# Fitting a minibinder to a bacterial cupin

The site on this bacterial cupin type-2 domain-containing protein mixes greasy side chains with histidines, serines and charged loops. A binder must cover the nonpolar surface without leaving buried polar groups short of hydrogen-bond partners.

Target sequence: MKIVKIDDKKAVEMSDPLFTGGKVHLQSLVGKDDTDQVGAAMVNFSAGARCKLHTHDYPQVLYVTRGKGVVATEKERHEVTPGTLIFIPAKEPHWHGATGKEAFSHLSVIRPGVMQIVE

The starting binder has 83 residues in three helices: SEEERERELREVRAKLDELYRLLSTLERYLAEAKKEGDEEAVEKYSRQVKETFEEIFLYSARKAELNDGVSIEEYADLLAMAQ

Co-folded model of the target and the binder:
Amino acid sequence: MKIVKIDDKKAVEMSDPLFTGGKVHLQSLVGKDDTDQVGAAMVNFSAGARCKLHTHDYPQVLYVTRGKGVVATEKERHEVTPGTLIFIPAKEPHWHGATGKEAFSHLSVIRPGVMQIVE
Amino acid sequence: SEEERERELREVRAKLDELYRLLSTLERYLAEAKKEGDEEAVEKYSRQVKETFEEIFLYSARKAELNDGVSIEEYADLLAMAQ
């Protein structure tokens, strides 16, 4: 059994082309050293930061913990706030991130797999 | 040493800036090639975009290692979770 306090985890700045509009920092909660069957991290978008439209071959659960953000597919766009859970099926093109005026954080839970940026 | 770390960090940041400028140029060329239906140019620029993504990943992981002590494997794991 592993118990993690999020405030104890170092935030790692991400510099990948997946992200645009601002800085994104991640805190690893459940990683490959724990299991290869599930991953969990806290994702912290600064104001204006978002990921680009992308797909991945694994499903993803997001749970909003701080601020207001956007989650979108090619057909839908939703503003989301703390207490909101979002399920993203494998292979569904989507993006998410902060709005221009406020930071946005969410828990991410995945089954590890392969990702592709759609642009 | 701390001086060596800071110097390498400056070099990695500069390289990332160059790679992001290159990526922006290649993406523009790729979009134009697609609009014109130039299949040979689409293949060429798609390959160059992919190679540029791979370089950005490597330098981004090195940046995270220098700043935060994160291995390339940990960085890749975090990237997968950030989506």

All structures and outcomes here come from computation, not experiment. Each variant is made from, and compared with, the current lead, the best design so far.

## Helix 3 and its supporting helices

What does L78K+A82P do to the starting binder? It ranks far worse, with no reliable placement on the target. In the starting design, Leu78 and Ala82 cover target residues including Met14, Phe19 and Leu26. A buried charge, a helix-distorting proline or both could be responsible.

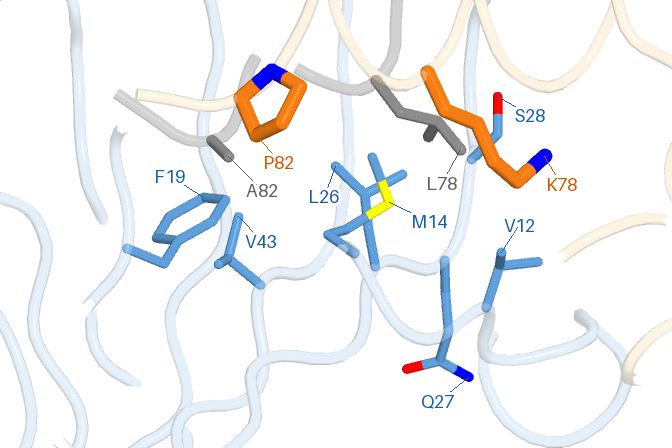
L78K+A82P near target Met14, Phe19 and Leu26, with old side chains gray, new ones orange and target residues blue. Only one of the repeated predictions is pictured each time, with dashes for its possible hydrogen bonds; a bond that most other predictions lack is treated as absent in the text.

How does E27K+S60F+L79F fare? It is predicted to bind far more weakly, and its position is uncertain. Binder Ser60 originally bonds to the backbone of target Ser15, while Leu79 meets target Met14, Asp16 and Phe19. The phenylalanines may crowd this loop.

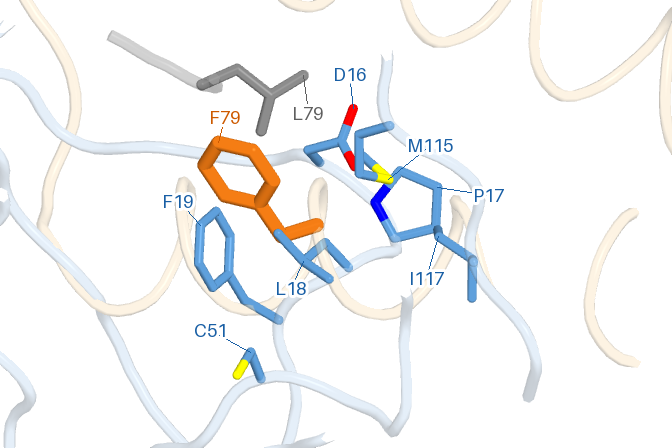
L79F, overlaid on the earlier pose, near target Asp16, Leu18 and Phe19.

What follows from A82F+Q83H? The ranking is about the same. Binder Phe82 reaches further, to target Val43, Phe45 and Cys51, but His83 loses the terminal glutamine's hydrogen bonds. Gain and loss may cancel.

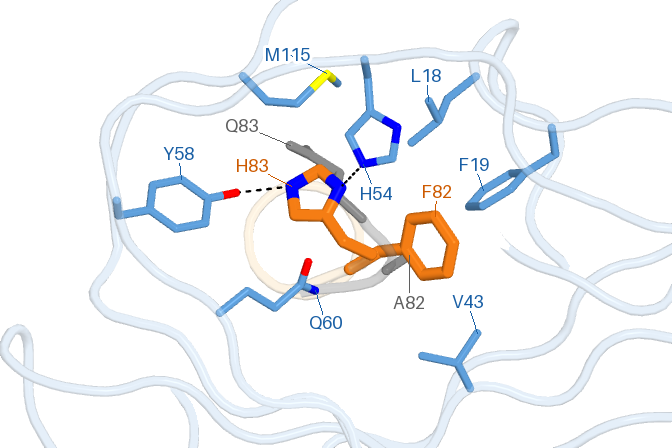
A82F+Q83H among target Phe19, Val43, His54 and Met115.

Does D77N change the prediction? Hardly, so the starting design remains the current lead. Binder Asn77 still rests against target Lys32 but drops the hydrogen bond to its backbone, suggesting that this bond is dispensable.

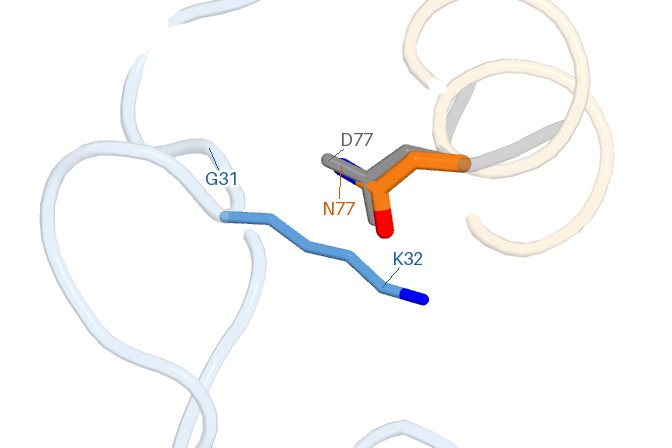
D77N beside target Gly31 and Lys32.

What is the effect of A80M? The modelled interface improves, making this the current lead. Binder Met80 keeps alanine's backbone bond to target Tyr58 and adds packing against target Tyr58, Ile110, Pro112 and Gly113. Its flexible, nonpolar side chain probably covers surface that alanine cannot reach.

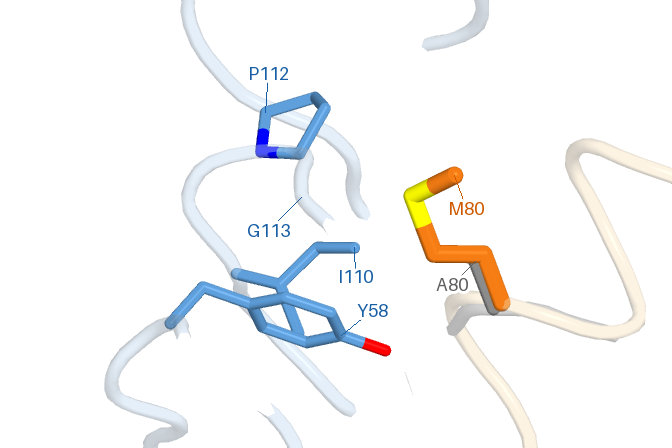
A80M with target Tyr58, Ile110, Pro112 and Gly113.

## Along the target loop from Lys10 to Phe19

How does D68K+A82L compare? It ranks worse. Binder Leu82 adds contacts with target Met14 and Leu18, but Lys68 loses the aspartate's packing against target Lys10 and Val12. A positive charge near that lysine may be unfavorable, though neither replacement is tested alone.

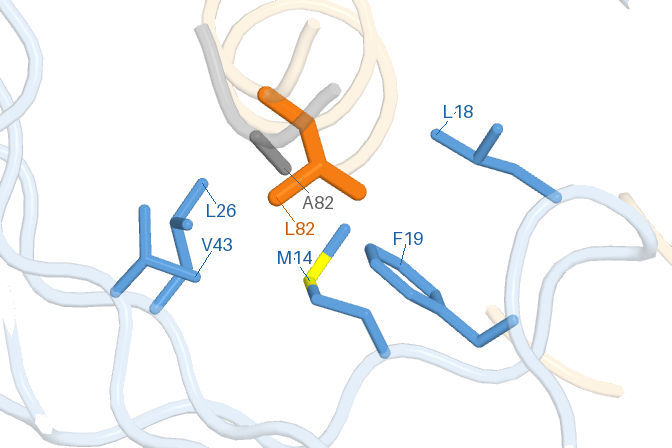
A82L near target Met14, Leu18, Phe19 and Leu26.

What happens with Y20F+F53K? This variant is expected to be a stronger binder and becomes the current lead. Binder Phe20 gives up tyrosine's bonds to the target backbone and lies against target Asp16 and Pro17, while Lys53 only grazes the proline that Phe53 covered. These contacts do not readily explain the gain.

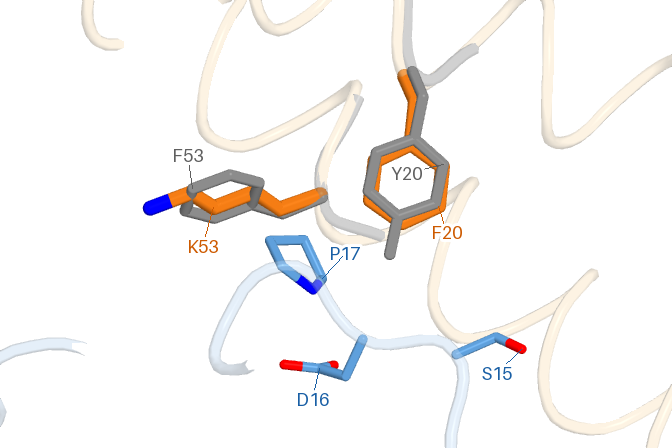
Y20F+F53K beside target Ser15, Asp16 and Pro17.

Where does K53D+L79M+Q83K rank? Far worse. Binder Lys83 loses the backbone bonds to target His54, His94 and His96, Met79 loses contact with target Phe19, and position 53 stays peripheral. A positive side chain may suit the histidine cluster poorly.

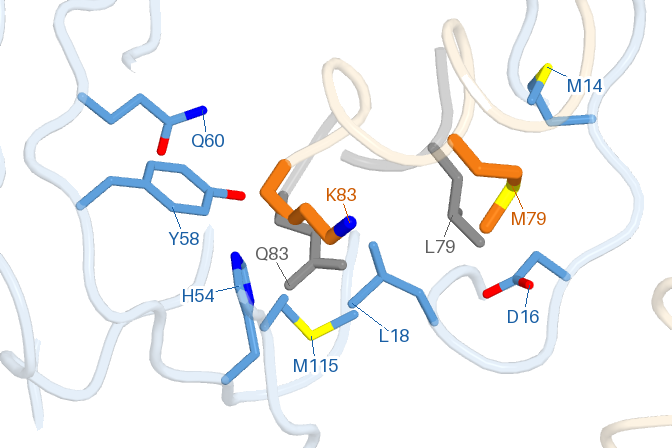
L79M+Q83K among target Met14, Leu18, His54 and Gln60.

What comes of F20Y+D68G? It is predicted to bind more weakly. Binder Tyr20 regains a bond to the backbone of target Ser15, but Gly68 forfeits packing and a salt bridge with target Lys10. Glycine may also loosen the helix, and the effects cannot be separated.

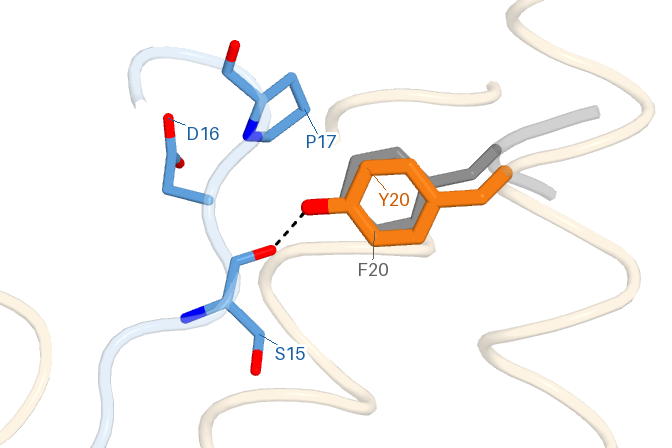
F20Y next to target Ser15, Asp16 and Pro17.

How does the design respond to K63Q+A64E+L79M? The modelled interface deteriorates. Binder Gln63 loses lysine's salt bridge to target Glu13, and Glu64 sets a negative charge beside that same glutamate. This plausibly outweighs the added contact between binder Met79 and target Leu18.

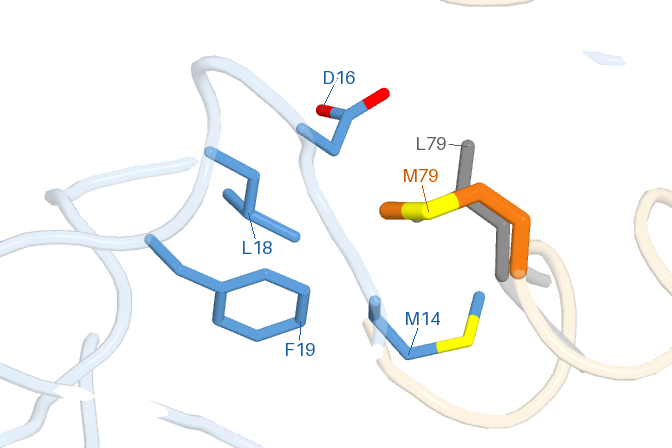
L79M with target Met14, Asp16, Leu18 and Phe19.

## The target's strands and the Lys32 rim

What does K63G+M81A bring? It ranks far worse, and the binder shifts on the target. Binder Gly63 loses the links to target Glu13 and Ser15. Ala81 still meets target Ala40 but no longer Gly39, Ala41 or Ile110. Either truncation could remove an anchor.

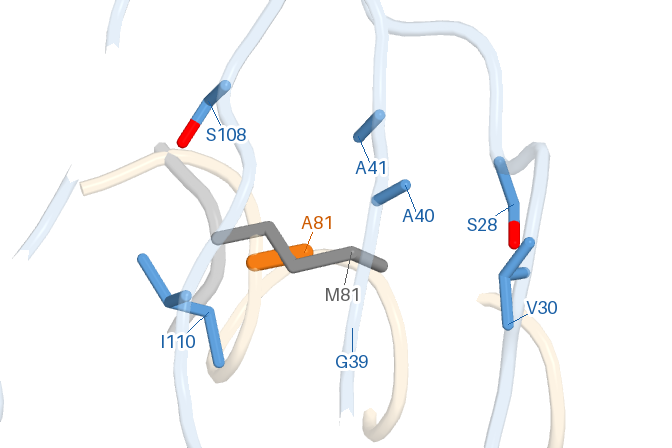
M81A near target Gly39, Ala40, Ala41 and Ile110.

Does E74I alter the ranking? It stays roughly level, and the replacement is not kept. Binder Ile74 removes a negative charge near target Asp33 and leans on target Lys32, so that repulsion seems to cost little.

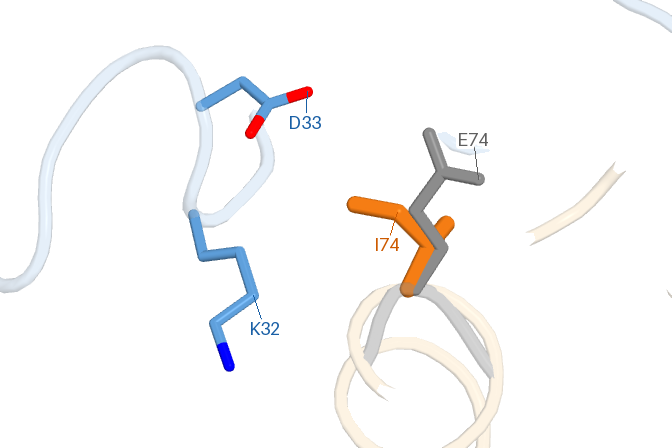
E74I beside target Lys32 and Asp33.

How does S60A+M81Q perform? It is predicted to bind more tightly and becomes the current lead. Binder Ala60 stays against target Ser15 without serine's hydrogen bond. Gln81 trades most of methionine's contacts for a bond to target Ser28 and packing on target Val30 and Gly31. An amide may suit this partly polar spot, although either replacement could contribute.

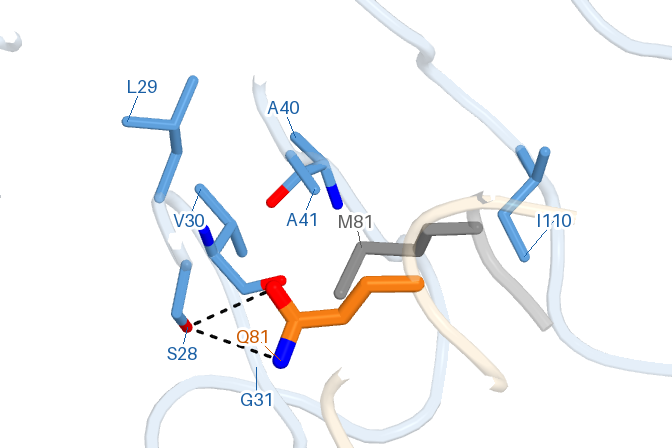
M81Q among target Ser28, Val30, Gly31 and Ile110.

What results from F20L+Q81S? The variant is expected to be a far weaker binder. Binder Leu20 keeps only target Pro17 from phenylalanine's loop contacts, and Ser81 loses the bond to target Ser28, scarcely reaching its neighbors. Both side chains may be too small.

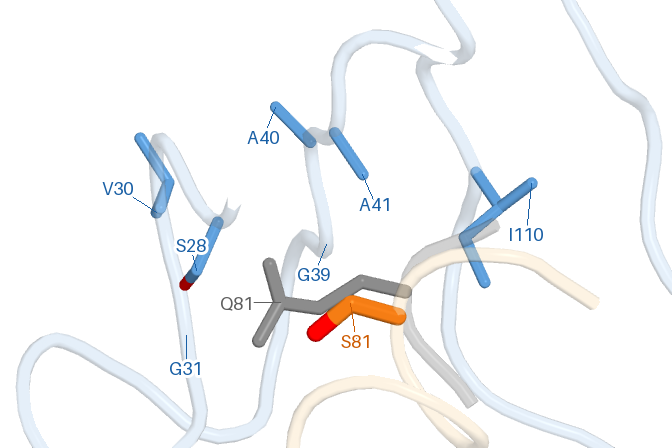
Q81S near target Ser28, Val30 and Gly39.

## Around target Val12, Met14 and Ser28

What about N67E+E73D+L78M? It ranks better and is carried forward. Binder Met78 keeps leucine's contacts and adds target Met14, while Met80 regains target Ile110 and Pro112. Binder Asp73 only brushes target Lys32, and Glu67 sits near the like-charged target Glu13, so packing is the likelier explanation.

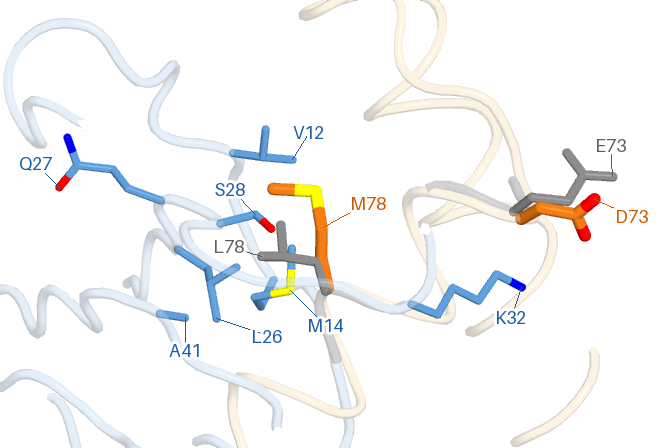
E73D+L78M with target Val12, Met14, Leu26 and Lys32.

How does E27K+Y75F+L79F turn out? The modelled interface deteriorates. Binder Phe79 touches more of the target, but Phe75 loses tyrosine's bond to the backbone of target Ser15, and Lys27 approaches the like-charged target Lys52. Binder Met78 and Met80 also lose contacts, perhaps through crowding.

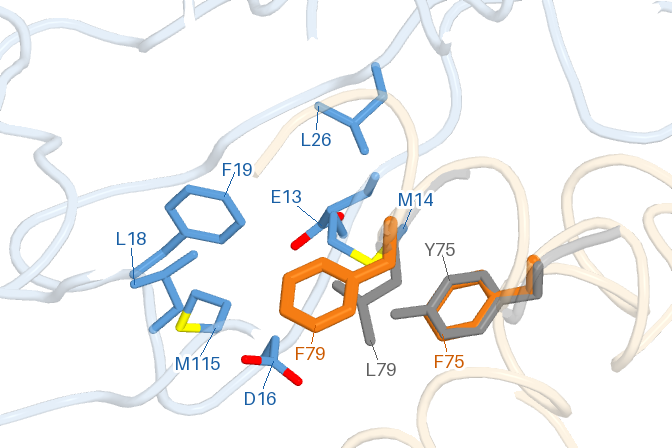
Y75F+L79F among target Met14, Leu18, Phe19 and Met115.

What is predicted for A64L+Q81P? It is expected to bind far more weakly, and no dependable arrangement emerges. In the current lead, Ala64 hardly meets target Val12, while Gln81 bonds to target Ser28. Proline cannot supply that side-chain bond and may distort helix 3, though leucine's bulk could also matter.

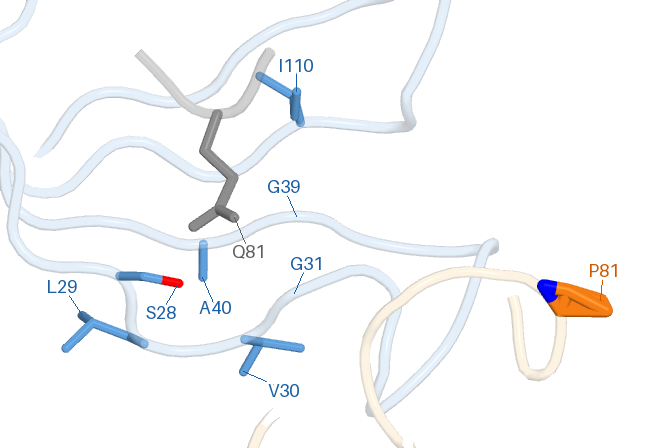
Q81P, overlaid on the earlier pose, near target Ser28, Val30 and Ala40.

## The whole interface

The best design is the one produced by N67E+E73D+L78M. It ranks far better than the start, has a confidently predicted interface and carries Y20F+F53K+S60A+N67E+E73D+L78M+A80M+M81Q.

Its sequence: SEEERERELREVRAKLDELFRLLSTLERYLAEAKKEGDEEAVEKYSRQVKETKEEIFLYAARKAELEDGVSIDEYADMLMQAQ

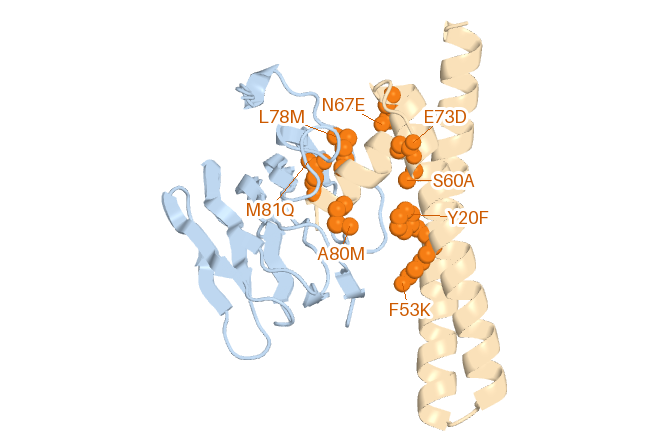
The final complex, with the target pale blue, the binder pale orange and side chains that differ from the start as orange spheres.

The predictions favor a binder anchored by the end of helix 3. Methionine at binder position 80 covers target Ile110 and Pro112, and is the only gain traced to a single replacement. The other preferences are inferred from combined changes: methionine at 78 over target Met14 and Leu26, leucine at 79, and a long side chain at 81, preferably glutamine reaching target Ser28. Binder Ala82 and Gln83 complete the tip, where a phenylalanine and histidine pair does about equally well.

Along the target loop, the predictions favor binder Phe20 on target Pro17, binder Lys63 opposite target Glu13, binder Asp68 near target Lys10, and binder Tyr75 bonding to the target backbone.

They argue against proline at binder positions 81 or 82, lysine at 68, 78 or 83, short side chains at 81, glycine at 63 or 68, and methionine or phenylalanine at 79, even where these add contacts.